Side-chain changes in a minibinder designed against yeast Dcp2

The target was mRNA-decapping enzyme subunit 2 (Dcp2) of Saccharomyces cerevisiae, which removes the 5′ cap from messenger RNA.

Target sequence: KKSIPVRGAAIFNENLSKILLVQGTESDSWSFPRGKISKDENDIDCCIREVKEEIGFDLTDYIDDNQFIERNIQGKNYKIFLISGVSEVFNFKPQVRNQIDKIEWFDFKKISKTMYKSNIKYYLINSMMRPLSMWLRHQRQIKNED

Starting binder, 77 residues: MEIEENMIFVEFEKEGILFIIERENKEEIKKLRKFIEEILKKSNPSVKELLKFVKKFFEKYDDDAEDQDIFVFRFPK

Predicted complex (target, then binder):
Amino acid sequence: KKSIPVRGAAIFNENLSKILLVQGTESDSWSFPRGKISKDENDIDCCIREVKEEIGFDLTDYIDDNQFIERNIQGKNYKIFLISGVSEVFNFKPQVRNQIDKIEWFDFKKISKTMYKSNIKYYLINSMMRPLSMWLRHQRQIKNED
Amino acid sequence: MEIEENMIFVEFEKEGILFIIERENKEEIKKLRKFIEEILKKSNPSVKELLKFVKKFFEKYDDDAEDQDIFVFRFPK
């Protein structure tokens, strides 16, 4: 029997240098804000709801149904929407009690270079580094043309 | 469709979308390429339709679907 699918977001700042990660109250690993789909909920609605709950940010005007990474990991289906242009100065705060302990911006290049050498533990982002890097490359081309 | 040993690229040029499938198993990727080529010959699927076909393909060959790596990006034209 398959686990309930999980939806979340890889959220990048305006210049695509940093990614916003969260750390749960019961974990020392940093990962994407995410959560399980509710009954009759579509992928986009799940992502918007879970991200709002976990970091207090509304992705409605940012999310694109055609920008994502979908992967099965340990029998669970993850779909992580790719988001850019989120302001670093927004006051990110969990909206639900006792689920998220920390919300921080990480330098993406630094994660990439130190992932296997660092004492910092990552979840999901470590398995998605290649497609994230590919996506960032394409996004930077779009930005340069504008 | 571009060819990389472990990846399949399908470009939805009018929508500006790149659909990417990555599989480590070389025999599975070969079979999937043929499957996708037949779909593209016979129809003009949307991104969502192609995703559905690919997922059905994975269900047939892999119960756990551990290697279901699908990336969908917008790109400039």

The target site comprised an exposed strand (F68 to I73), its flanking loops, neighboring L82 and S84, and a helical face running from S127 to I142. The binder's third strand paired with the target strand through backbone hydrogen bonds from binder I70 and V72. All structures and outcomes below came from prediction, not from laboratory measurement. Each mutant was compared with its parent, the best design up to that point.

1. The mutant with F to I at position 73 was predicted to bind the target far worse. In the parent, this third-strand ring lay against target L82, P131, M134 and W135, and without it no reliable complex was obtained. A smaller, branched side chain probably could not cover that hydrophobic patch.

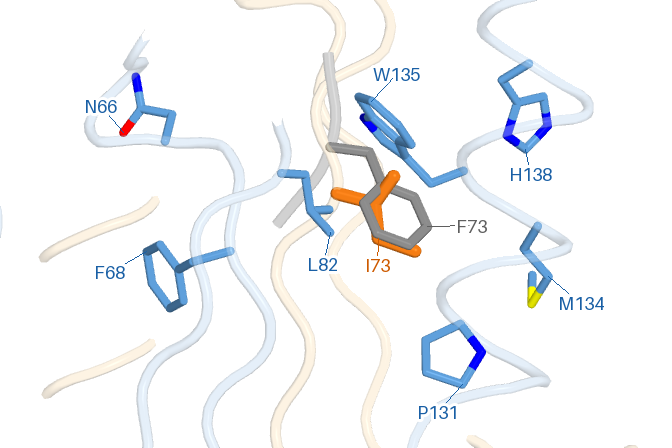
F to I at position 73 near target L82, P131, M134 and W135, with the old side chain gray, the new one orange and target residues blue. Each close-up shows one of several predicted models, with close polar atoms joined by dashes; the text counts only contacts that most of the models share.

2. With F to L at position 73 and R to P at position 74, modelled binding dropped sharply, leaving no dependable pose. The changes removed both the ring and the arginine's salt bridge to target D64. Proline also suits strands poorly, so either change could have been responsible.

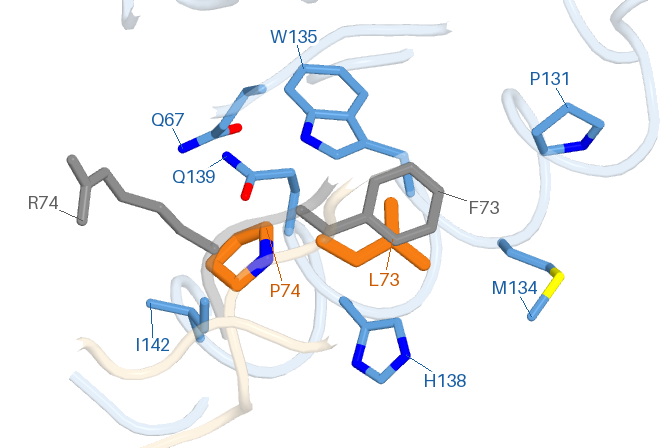
F to L at position 73 and R to P at position 74, with target Q67, M134, W135 and H138.

3. The mutant with E to W at position 22, V to M at position 72 and F to Q at position 73 was expected to bind far less avidly than the parent. Binder loop residue E22 had paired with target R130, and V72 had rested on target N66 and F68. Both were altered along with the ring, and the binder could not be placed with confidence.

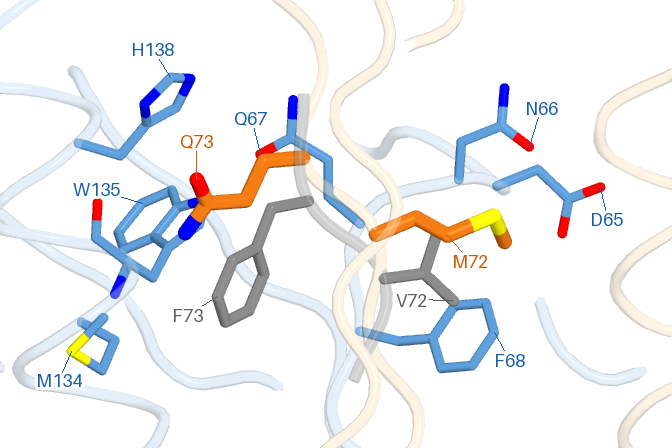
F to Q at position 73 and V to M at position 72, with target N66, F68, M134 and W135.

4. The combination of L to F at position 51, E to Q at position 66 and I to L at position 70 merited a look because it greatly impaired predicted binding. Binder L51, in the second helix, had only grazed the target, loop residue E66 had hydrogen-bonded to the backbone of target G75, and I70 had paired with target E70. No credible pose remained to show which change mattered.

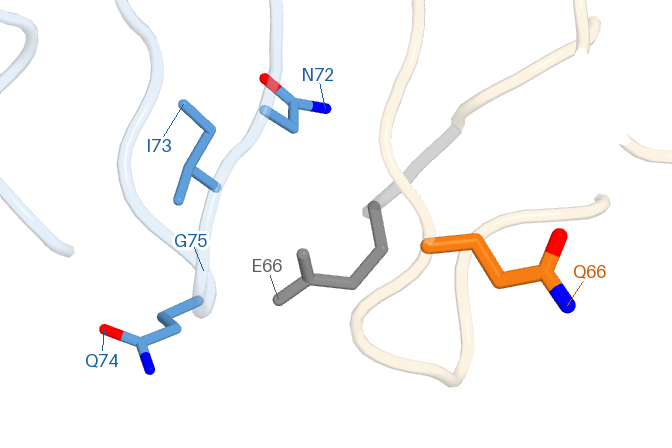
E to Q at position 66, with target N72, I73, Q74 and G75.

5. The mutant with E to P at position 22 and K to Q at position 55 was predicted to bind far worse. Each change removed a charged partner: E22 for target R130, and K55, in the second helix, for target E70. Those losses, or backbone strain from proline, may explain why the placement became uncertain.

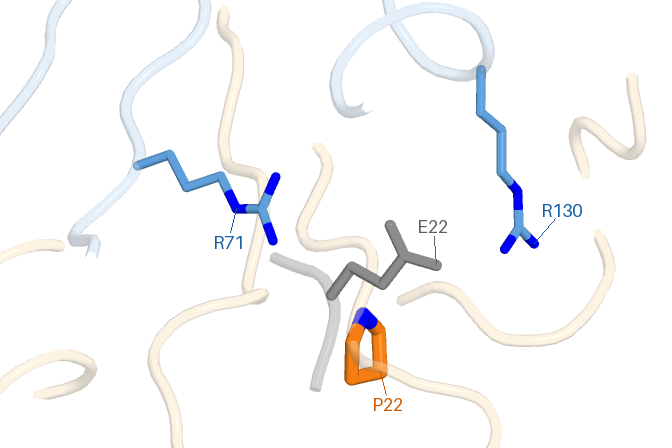
E to P at position 22, with target R71 and R130.

6. With L to A at position 51, A to Q at position 65 and R to P at position 74, computed binding fell steeply and no trustworthy pose emerged. Binder loop residue A65 had lain against target N72 and made a backbone hydrogen bond to it. A bulkier residue there, lost packing at position 51 or the missing salt bridge to target D64 could each have contributed.

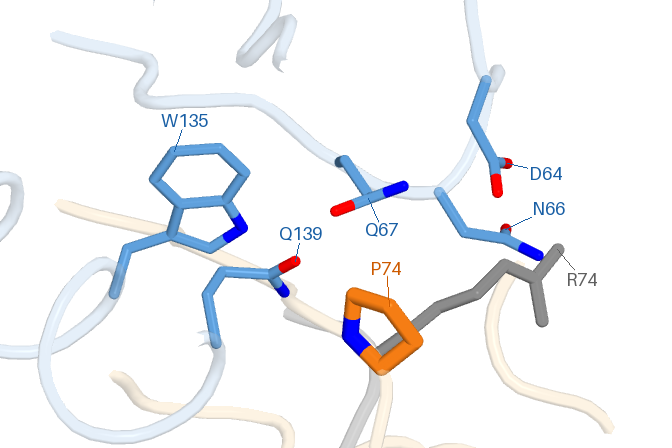
R to P at position 74, with target D64, N66 and Q67.

7. The mutant with E to D at position 22 and F to Y at position 73 was predicted to bind far less avidly than the parent, and its orientation was unresolved. Both changes were conservative. Aspartate might have fallen short of target R130, or the added hydroxyl might have fitted poorly in the hydrophobic patch.

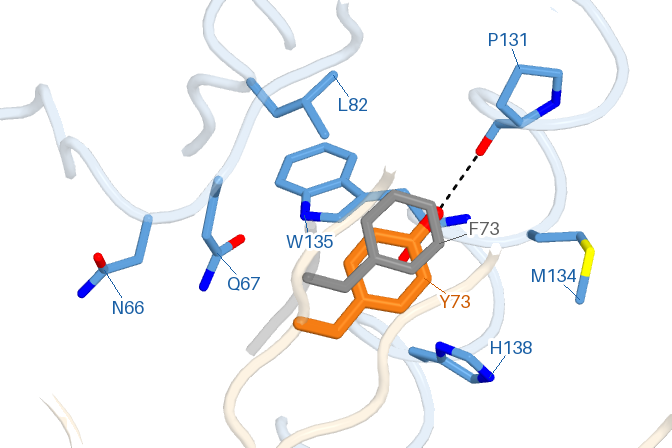
F to Y at position 73, with target L82, P131, M134 and W135.

8. The single change of F to Q at position 73 was of interest because it severely impaired modelled binding. No reliable pose survived, so this change alone could account for mutant 3. A polar amide was presumably a poor replacement for a ring against target M134 and W135.

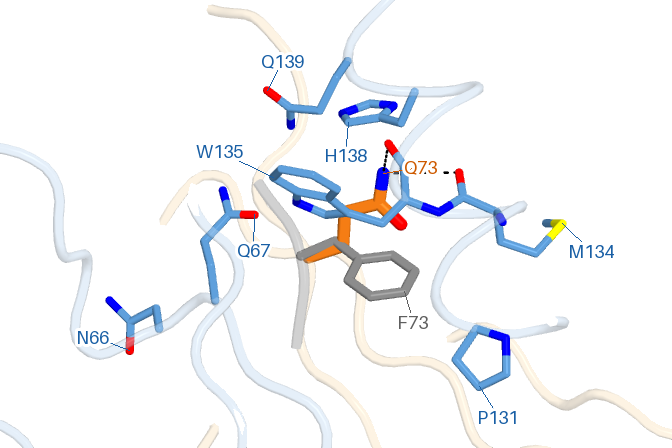
F to Q at position 73, with target P131, M134, W135 and H138.

9. The mutant with R to Q at position 74 was predicted to bind worse. The glutamine still touched target Q67 and hydrogen-bonded to it, but the packing and salt bridge with target D64 disappeared. This suggested that the acidic loop favored a long, positively charged partner.

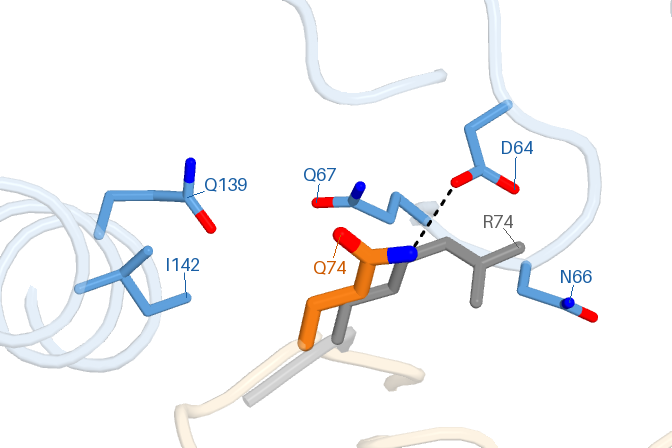
R to Q at position 74, with target D64, N66 and Q67.

10. With I to K at position 70 and F to L at position 73, modelled binding dropped sharply and the pose was undetermined. Binder I70 had bonded to target E70 through its backbone, and lysine is less inclined to form strands. The loss of the ring, however, might have sufficed.

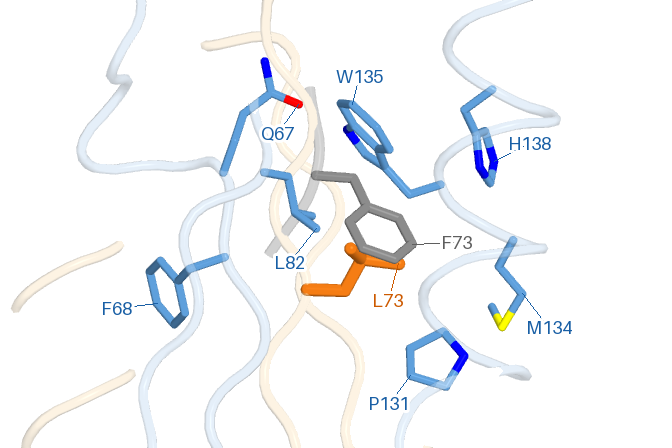
F to L at position 73, with the mutant laid onto the earlier design's pose beside target L82, P131, M134 and W135.

11. The mutant with K to E at position 55 and V to F at position 72 was expected to bind far less avidly than the parent. The charge reversal replaced a salt bridge to target E70 with possible repulsion, while phenylalanine may have crowded target N66 and F68. Without a dependable structure, neither explanation could be checked.

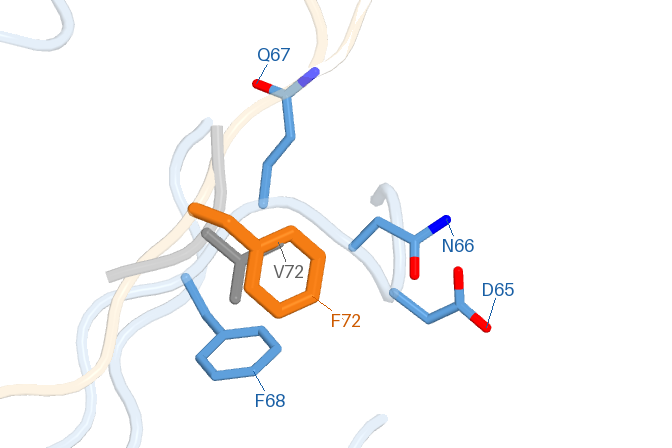
V to F at position 72, with target D65, N66, Q67 and F68.

12. The combination of K to N at position 48, Q to V at position 68 and F to Y at position 71 merited a look because it improved predicted binding. It gave up a salt bridge from the second helix to target D65 and a hydrogen bond from the third strand to target N72. Binder Y71 kept the old ring's packing on target I69 and P131, and binder P76 gained contact with target Q139. The contacts did not readily explain the gain, although valine may have stabilized the strand. This mutant became the parent.

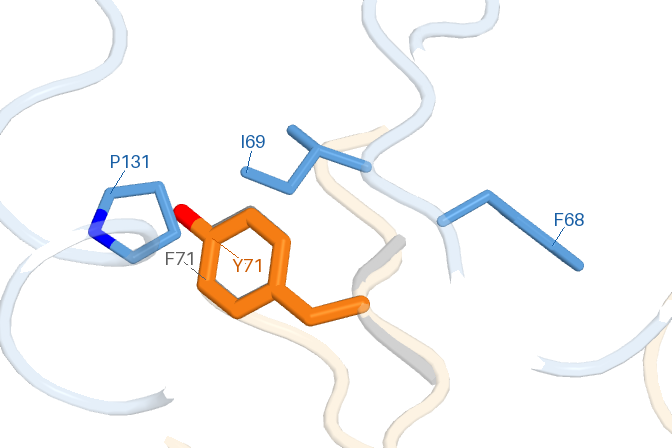
F to Y at position 71, with target F68, I69 and P131.

13. The mutant with D to I at position 69 was predicted to bind better. This third-strand residue lost its salt bridge to target R71 but still packed against it, and binder E66 gained a backbone hydrogen bond to the same arginine. Binder Y71 lost contact with target I69. Isoleucine favors strands and suits the aliphatic stem of arginine, which may have outweighed the losses. The change was carried forward.

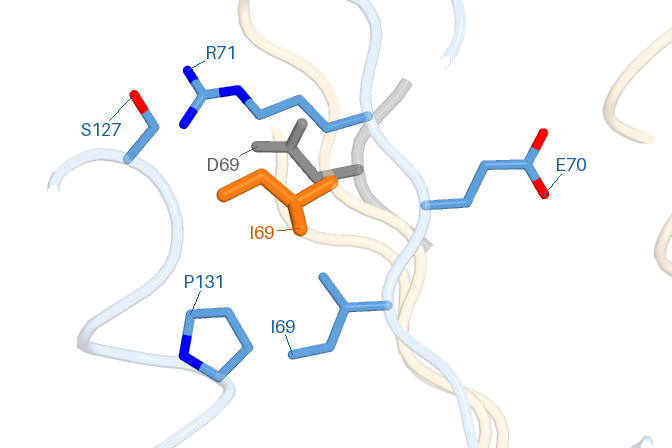
D to I at position 69, with target E70, R71 and P131.

14. With L to W at position 18, K to R at position 55 and I to R at position 70, computed binding fell steeply and no credible pose remained. Binder L18, in the second strand, had made no lasting target contact, whereas K55 and I70 had both engaged target E70. The larger side chains may have disturbed the fold or the strand pairing, despite offering complementary charge.

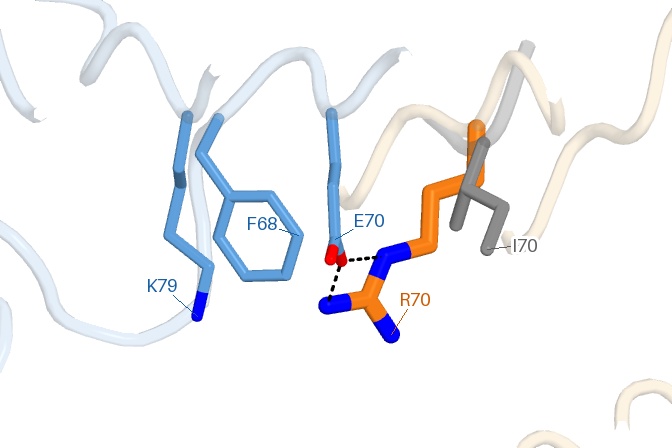
I to R at position 70, with target F68, E70 and K79.

15. The mutant with E to P at position 11 and P to V at position 76 was expected to bind more avidly than the parent. Position 11, in the first strand, had no steady target contact before or after, and loop residue V76 only brushed target I142, where proline had packed. Elsewhere, binder M1 and L18 reached target M134, and binder E15 hydrogen-bonded to target N66, while binder I17 and E22 lost their contacts with target N66 and R130, respectively. The benefit therefore appeared indirect, and both changes were retained.

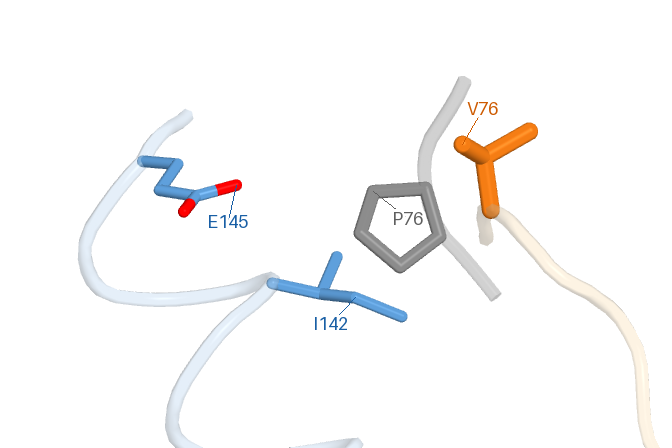
P to V at position 76, with target I142 and E145.

16. The pairing of E to K at position 4 with I to L at position 69 was of interest because it greatly impaired modelled binding. Binder loop residue E4 had formed a salt bridge with target R130, and lysine put a like charge there instead. Leucine kept the packing on target R71 and P131 and added target I69. Repulsion was the likelier cause, though it was not isolated.

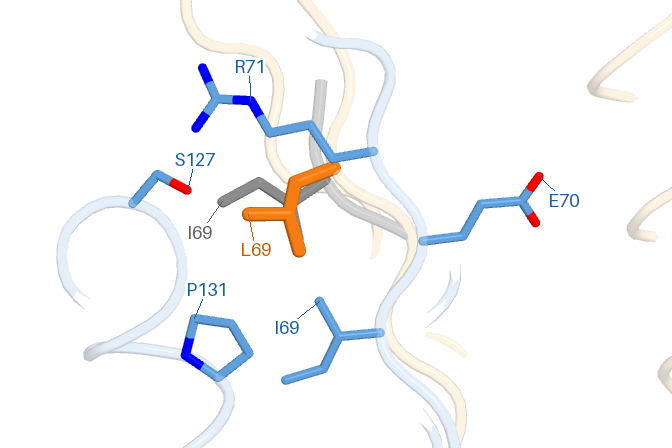
I to L at position 69, with target I69, R71 and P131.

17. The mutant with E to P at position 13, F to I at position 73 and R to P at position 74 was predicted to bind worse. Loop position 13 stayed clear of the target. Binder F73 only skimmed the target in this parent, which may explain why a pose survived its replacement. Isoleucine packed on target M134, W135 and H138, and P74 on target Q67, W135 and I142. These gains apparently did not offset the lost salt bridges from binder R74 to target D64 and D65, and from binder E4 to target R130.

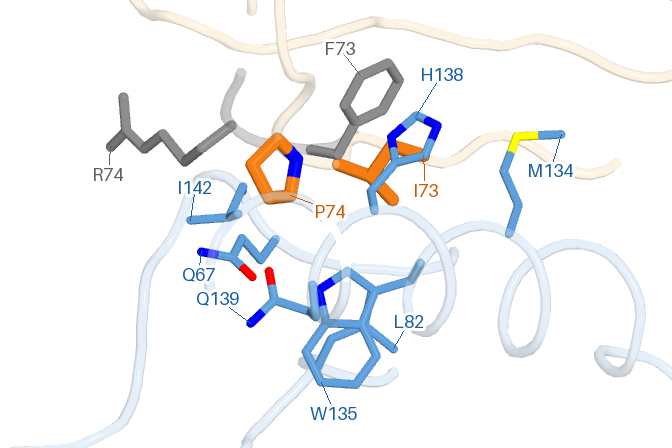
R to P at position 74 and F to I at position 73, with target Q67, M134, W135, H138 and I142.

18. With I to M at position 17, modelled binding dropped. This second-strand residue had made no steady target contact, and methionine reached target N66. However, binder E15 lost its hydrogen bond to that residue, and the partners of target M134 and R130 shifted from binder M1 and E4 to F9, Y71 and E22. The new contact seemed to come at the cost of a better arrangement.

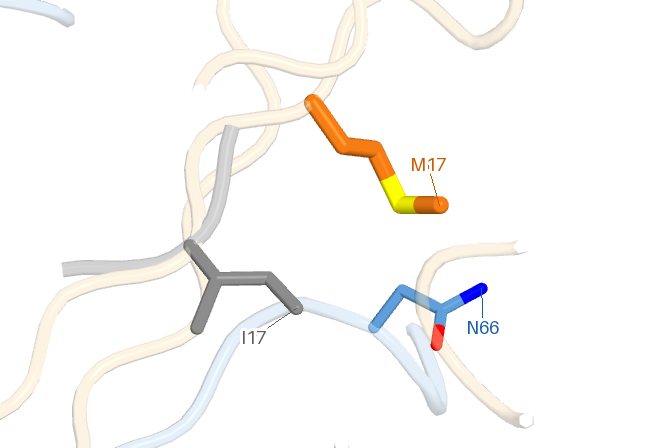
I to M at position 17, with the old binder laid onto the new pose beside target N66.

Mutant 15 was the best design overall, with a confidently modelled interface and far better predicted binding than the start. It combined the changes from mutants 12, 13 and 15, leaving P11, N48, V68, I69, Y71 and V76 in the binder.

Final binder: MEIEENMIFVPFEKEGILFIIERENKEEIKKLRKFIEEILKKSNPSVNELLKFVKKFFEKYDDDAEDVIIYVFRFVK

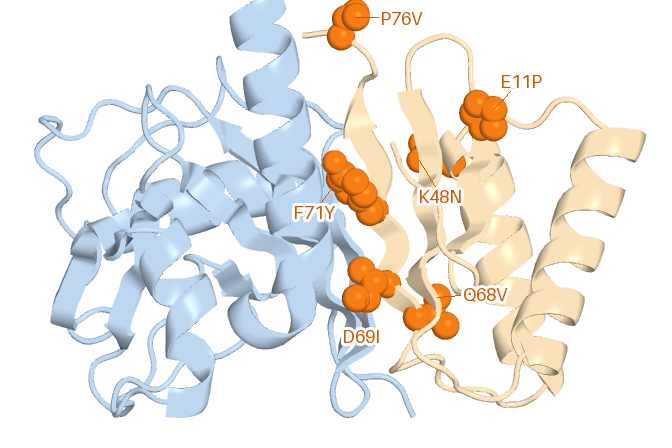
The final complex, with the target pale blue, the binder pale orange and side chains that differ from the start shown as orange spheres.

The predictions favored a binder strand paired with target F68 and E70, with β-branched residues at binder positions 70 and 72 and isoleucine rather than aspartate at position 69, against target R71. They also favored an aromatic ring on target L82, P131 and W135, supplied by binder F73 at the start and by Y71 at the end. Binder M1 and L18 added hydrophobic cover for target M134.

Around this core, the preferred designs kept arginine at binder position 74 for target D64 and D65, lysine at position 55 for target E70, and a glutamate facing target R130, ultimately at position 4. Of these, only the arginine was tested alone. The predictions argued against replacing a ring seated in the hydrophobic patch, neutralizing position 74 or, less certainly, placing like charges together. Added contacts did not by themselves mean better predicted binding.